The target was an MmcQ-like protein from an unclassified Chloroflexota bacterium. Its site spanned strands and adjoining loops, where aromatic and aliphatic side chains lay among charged ones.

Target sequence: MEFDDLNSFLLEKPGSKLEQPFGSEVLVYKVLGKMYALVSWQAQPLLISLKCDPQQALELRKRCPSIKPGYHLNKMHWNTVTLDNSIPDNELIAMINESFRLVVASMPKRLVRTLAEIAGKEKTQKKEEAGKNGSQTNLS

The starting design was a helical minibinder of 64 residues: QRELTPREEEFLEMASFLLSLIESYRRRARAYEEQGNPALARLEELKAEEAMRNFRRLLREYLQ

All structures and changes in binding described here were computed, and none was measured. Each design was built on, and compared with, the best one so far, called the working design.

## Design 1: M14D+S20A

Binder Met14 lay against target Pro21, Phe22, Lys30 and Met35, while binder Ser20 hydrogen-bonded to target His72. In the prediction, M14D+S20A pushed binding sharply downward. Asp14 kept Phe22 and formed a salt bridge with Lys30 but lost Pro21 and Met35, and Ala20 touched His72 without a hydrogen bond. Hydrogen bonds to target Met35 and Trp78 also disappeared. Either substitution could have contributed.

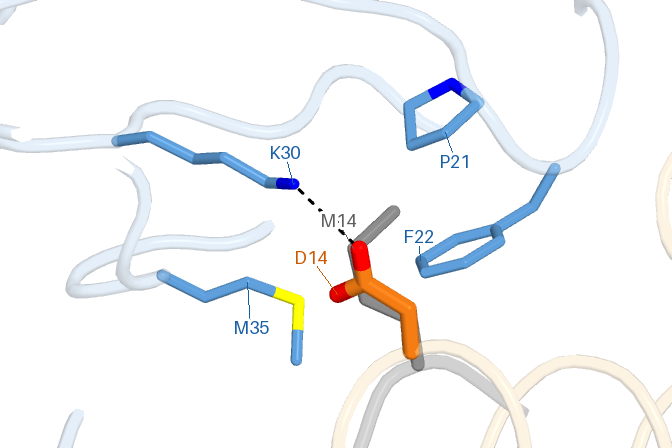
M14D is shown with the old side chain gray, the new one orange, and target Pro21, Phe22, Lys30 and Met35 blue. Here and below, any dashes link polar atoms that lie close in one sampled model; the discussion ignores those that don't recur across predictions.

## Design 2: M14L+E50I

Leucine replaced binder Met14 in its largely nonpolar niche, and isoleucine replaced Glu50, which had no steady target contact. Much weaker binding was computed for the pair. The binder could not be placed reliably, so no contacts were available to explain the loss.

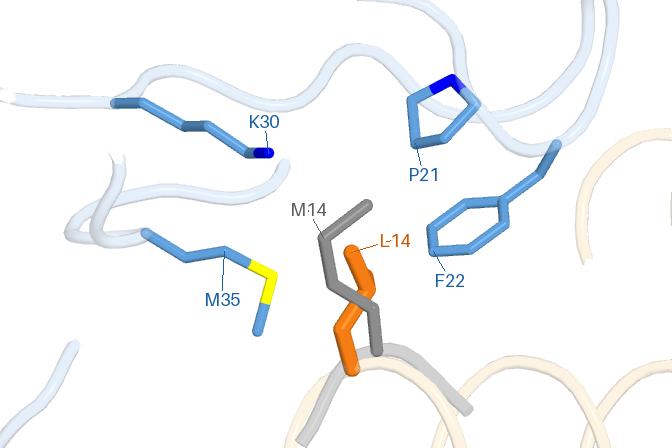
M14L is shown with target Pro21, Phe22, Lys30 and Met35.

## Design 3: M14D

Aspartate again replaced binder Met14 beside target Phe22 and Met35, this time alone. M14D made for a far worse predicted binder. Asp14 touched only Phe22, and backbone hydrogen bonds to target Phe22 and Met35 vanished, although binder Lys47 gained a salt bridge to target Glu25. A short, charged side chain probably paid for shedding water without replacing methionine's nonpolar contacts.

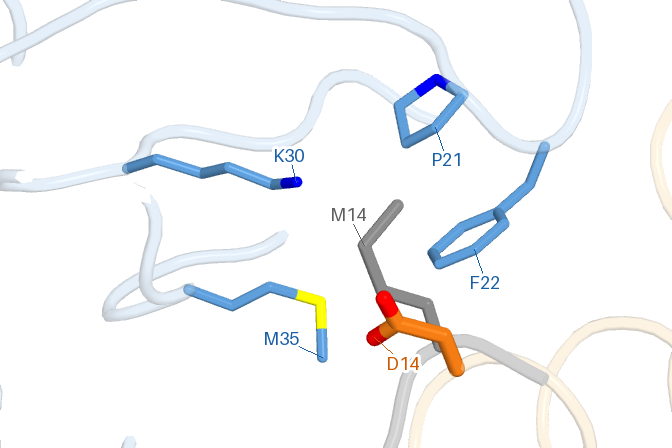
M14D is shown with target Pro21, Phe22, Lys30 and Met35.

## Design 4: N54P

Asn54, on the binder's second helix, hydrogen-bonded to the backbone of target Phe22. Introducing N54P was predicted to lower binding greatly. Pro54 lost that bond and only grazed target Pro21. Lacking a backbone amide hydrogen, proline may also have distorted the helix.

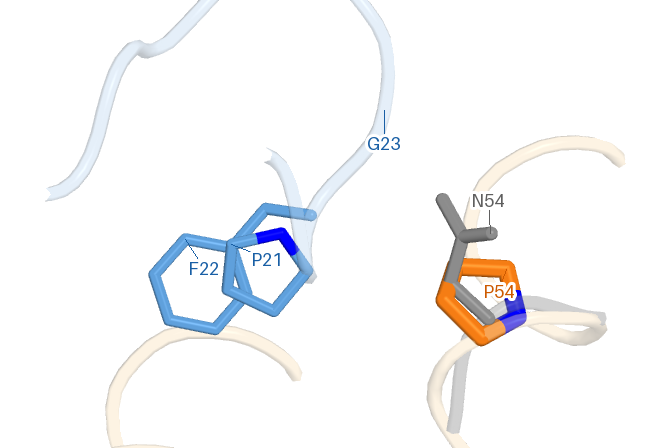
N54P is shown with target Pro21, Phe22 and Gly23.

## Design 5: M14W+L21N

Tryptophan replaced binder Met14 near target Phe22, and asparagine replaced binder Leu21, which rested on target His72. As a result, much predicted affinity was lost. No dependable binding arrangement emerged. The bulky indole may have crowded methionine's niche, but its effect was not isolated.

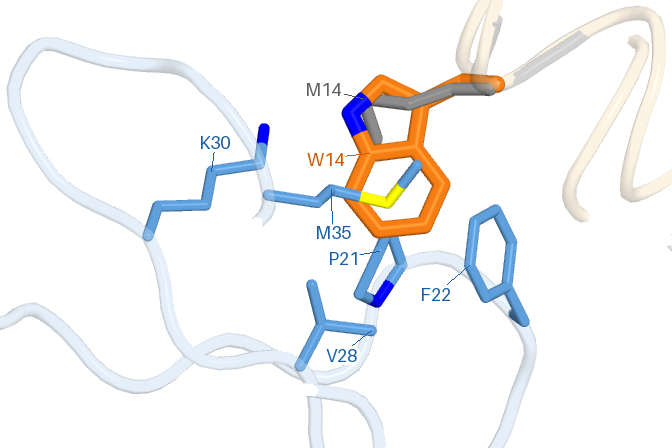
M14W is overlaid on the earlier design's pose, with target Pro21, Phe22, Val28, Lys30 and Met35.

## Design 6: L21N

Binder Leu21, next to target His72, now became asparagine alone. The L21N form was predicted to perform worse than the working design. Asn21 stayed against His72 and added a hydrogen bond, which apparently did not repay the loss of leucine's nonpolar surface or helical preference. The milder loss suggested that Trp14 had added harm in design 5.

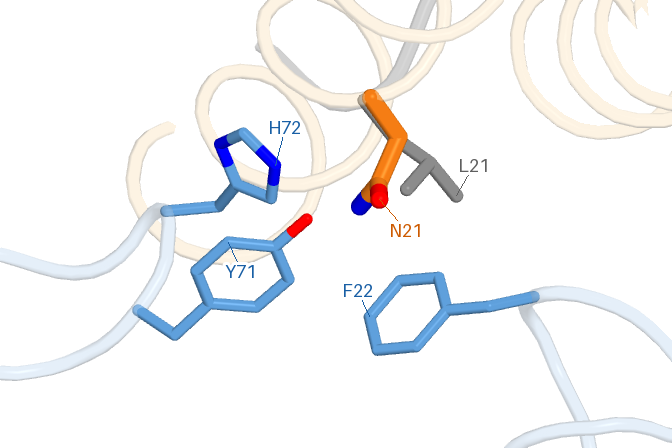
L21N is shown with target Phe22, Tyr71 and His72.

## Design 7: F17Y+L46E

Binder Phe17 nestled among target Phe22, Leu38, His72 and Leu73, whereas Leu46, on the binder's second helix, had no lasting target contact. F17Y+L46E pushed predicted binding upward, and both substitutions entered the working design. Tyr17 kept the same neighbours, Glu46 stayed off the target, and binder Lys47 gained a salt bridge to target Glu25. Tyrosine evidently preserved the aromatic fit, but neither substitution could be credited alone.

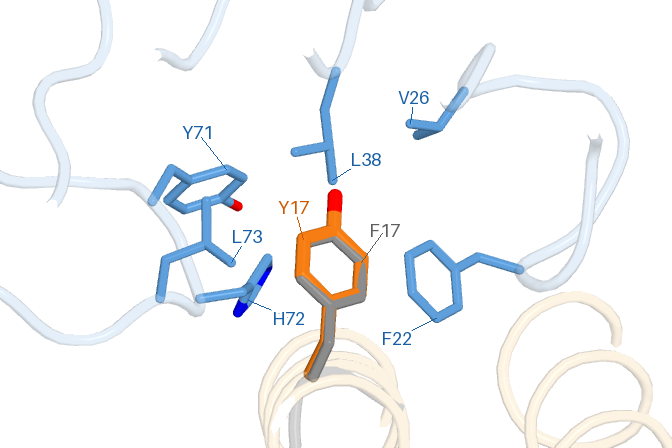
F17Y is shown with target Phe22, Val26, Leu38, Tyr71, His72 and Leu73.

## Design 8: P6H

Pro6, early in the binder's first helix, leaned on target Met107 and Pro108. Weaker binding was computed for P6H. His6 retained both partners, but binder Glu10 lost its hydrogen bond to the backbone of target Met35. Proline's rigid ring may have helped position this end of the helix.

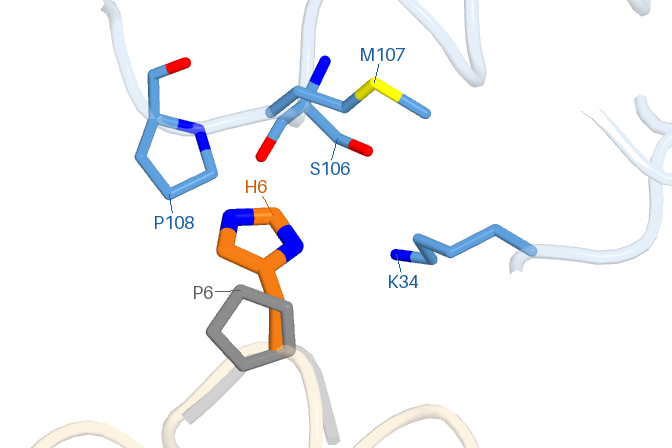
P6H is shown with target Lys34, Ser106, Met107 and Pro108.

## Design 9: E10D+R57K

Binder Glu10 touched target Gly33 and Lys34 and hydrogen-bonded to the Met35 backbone, while binder Arg57 just brushed target Pro21. E10D+R57K made for a worse binder in the prediction. Asp10 kept Lys34 and formed a salt bridge with target Lys30 but lost the backbone bond, perhaps for lack of reach. Lys57 found no steady partner, and binder Tyr25 lost its hydrogen bond to target Glu25. The substitutions' effects could not be separated.

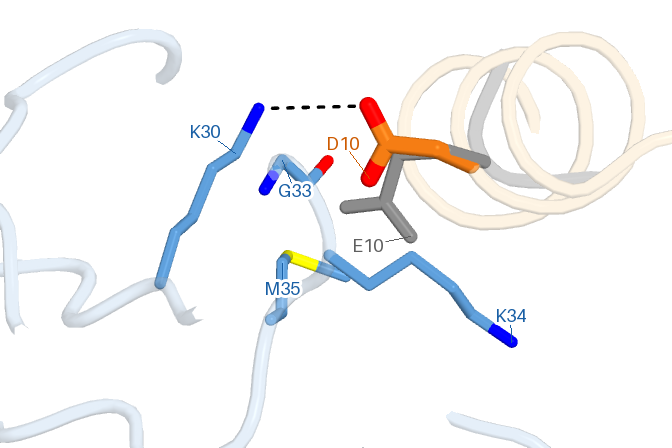
E10D is shown with target Lys30, Gly33, Lys34 and Met35.

## Design 10: E10F+L18Y

Aromatic residues replaced binder Glu10, bonded to the backbone of target Met35, and binder Leu18, which touched target Phe22. Introducing E10F+L18Y lowered modelled binding steeply. The binder's placement became uncertain. Phenylalanine could not have supplied glutamate's hydrogen bond, and either ring may have been too bulky.

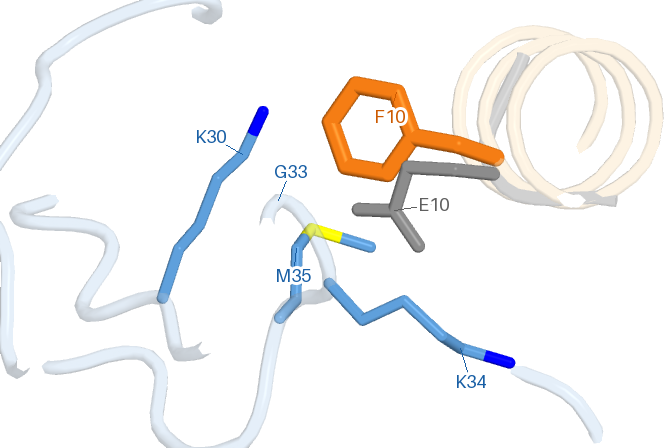
E10F is overlaid on the earlier design's pose, with target Lys30, Gly33, Lys34 and Met35.

## Design 11: P6V+L18M

Binder Pro6 met target Met107 and Pro108, and binder Leu18 met target Phe22. As a result of P6V+L18M, computed affinity fell. Val6 touched target Lys34, Pro108 and Leu111, while Met18 reached target Pro21 as well as Phe22. These broader contacts did not explain the decline, though losing proline's rigidity might have mattered.

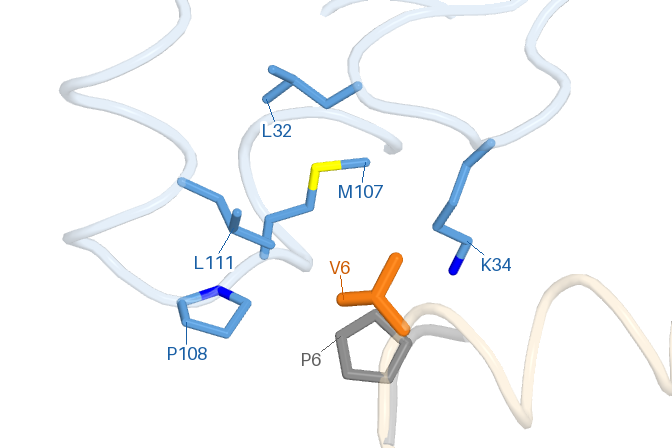
P6V is shown with target Leu32, Lys34, Met107, Pro108 and Leu111.

## Design 12: E13I+L21F

Binder Glu13 lay along target Met35 and Trp78, hydrogen-bonding to the latter, and binder Leu21 adjoined target His72. The E13I+L21F form was predicted to perform far worse than the working design. No trustworthy model of the complex resulted. Removal of the hydrogen-bonding carboxylate and crowding near His72 were both plausible causes.

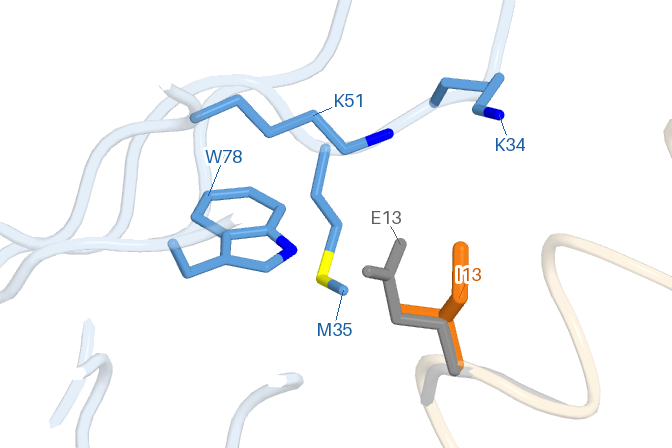
E13I is overlaid on the earlier design's pose, with target Lys34, Met35, Lys51 and Trp78.

## Design 13: K47R+E50Y

Binder Lys47 formed a salt bridge with target Glu25, and binder Glu50 skimmed target Gly23 and Ser24. K47R+E50Y drove predicted binding far downward. Arg47 kept the bridge and Tyr50 settled against Gly23, but binder Tyr25 lost its hydrogen bond to target Glu25. One or both larger side chains may have disturbed the fit against this loop.

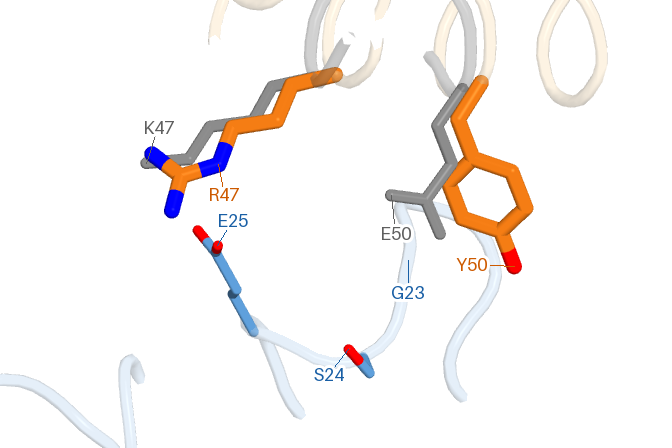
E50Y and K47R are shown with target Gly23, Ser24 and Glu25.

## Design 14: Y25K

Tyr25, on the binder's first helix, hydrogen-bonded to target Glu25. Tighter binding was computed for Y25K, which joined F17Y+L46E in the working design. Lys25 formed a salt bridge with that glutamate, and binder Lys47 now lay against it while keeping its own bridge. A flexible, positively charged side chain probably suited the acidic loop residue better than a neutral hydroxyl.

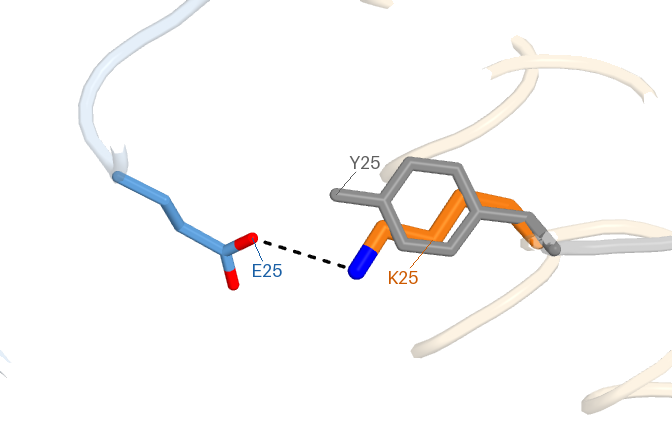
Y25K is shown with target Glu25.

## Design 15: P6H+L18A

Histidine replaced binder Pro6 beside target Met107 and Pro108, and alanine replaced binder Leu18 beside target Phe22. P6H+L18A made for a poorer predicted binder. Those contacts persisted, and His6 also reached target Lys34 and Leu111 and hydrogen-bonded to the Leu32 backbone. As with P6H alone, however, binder Glu10 lost its bond to target Met35, a cost that may have outweighed the additions. Alanine's smaller surface could also have contributed.

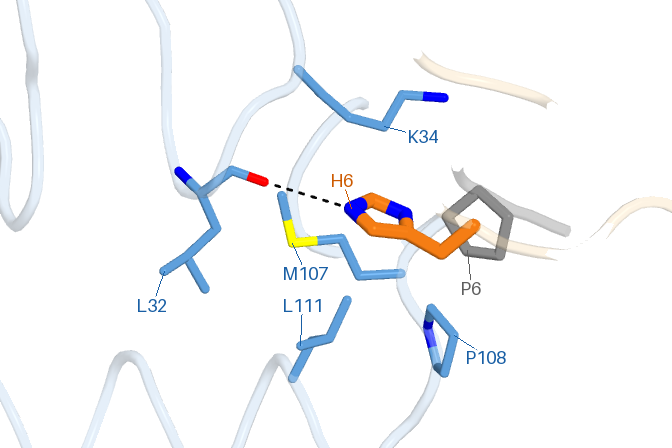
P6H is shown with target Leu32, Lys34, Met107, Pro108 and Leu111.

## Design 16: L58I

Leu58, on the binder's second helix, had no persistent target contact. Introducing L58I lowered predicted binding. Ile58 likewise stayed off the target, but binder Met14 lost contact with target Lys30. Binder Glu10 gained a salt bridge to that lysine, and binder Arg57 a hydrogen bond to the backbone of target Pro21. These mixed changes gave no clear explanation, although beta-branched isoleucine may have altered how the helices fitted together.

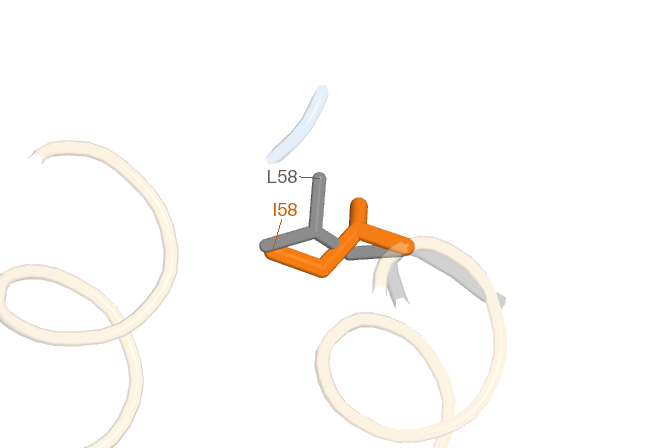
L58I is shown with no target residue near enough to be drawn.

## The final design and the target's preferences

Design 14, carrying F17Y+Y25K+L46E, was the best overall and was predicted to bind far better than the starting design.

Final sequence: QRELTPREEEFLEMASYLLSLIESKRRRARAYEEQGNPALARLEEEKAEEAMRNFRRLLREYLQ

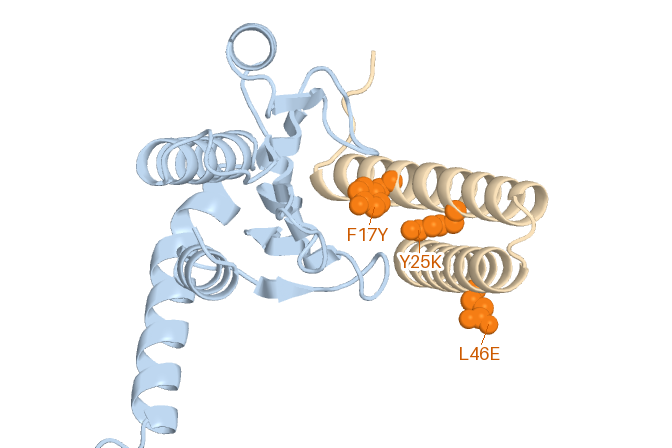
The whole final complex is shown with the target pale blue, the binder pale orange, and side chains that differ from the start as orange spheres.

The predictions favored a nonpolar centre on the binder's first helix: flexible Met14 against target Pro21, Phe22, Lys30 and Met35, an aromatic ring at position 17 among target Phe22, Leu38, His72 and Leu73, and leucines at 18 and 21. Polar contacts surrounded it. Binder Glu9 paired with target Lys34, while binder Glu10, Glu13 and Ser20 hydrogen-bonded to the target's Met35 backbone, Trp78 and His72, respectively. Binder Lys25 and Lys47 complemented target Glu25.

Single substitutions gave the clearest support for binder Pro6, Met14, Leu21, Lys25, Asn54 and Leu58, while the other preferences rested on paired substitutions or modelled contacts. The predictions disfavored aspartate at binder position 14, proline at 54, replacement of Pro6, and the pairs that placed new aromatic bulk at the interface. Added contacts alone were a poor guide, since several designs gained a hydrogen bond or salt bridge and still lost predicted affinity.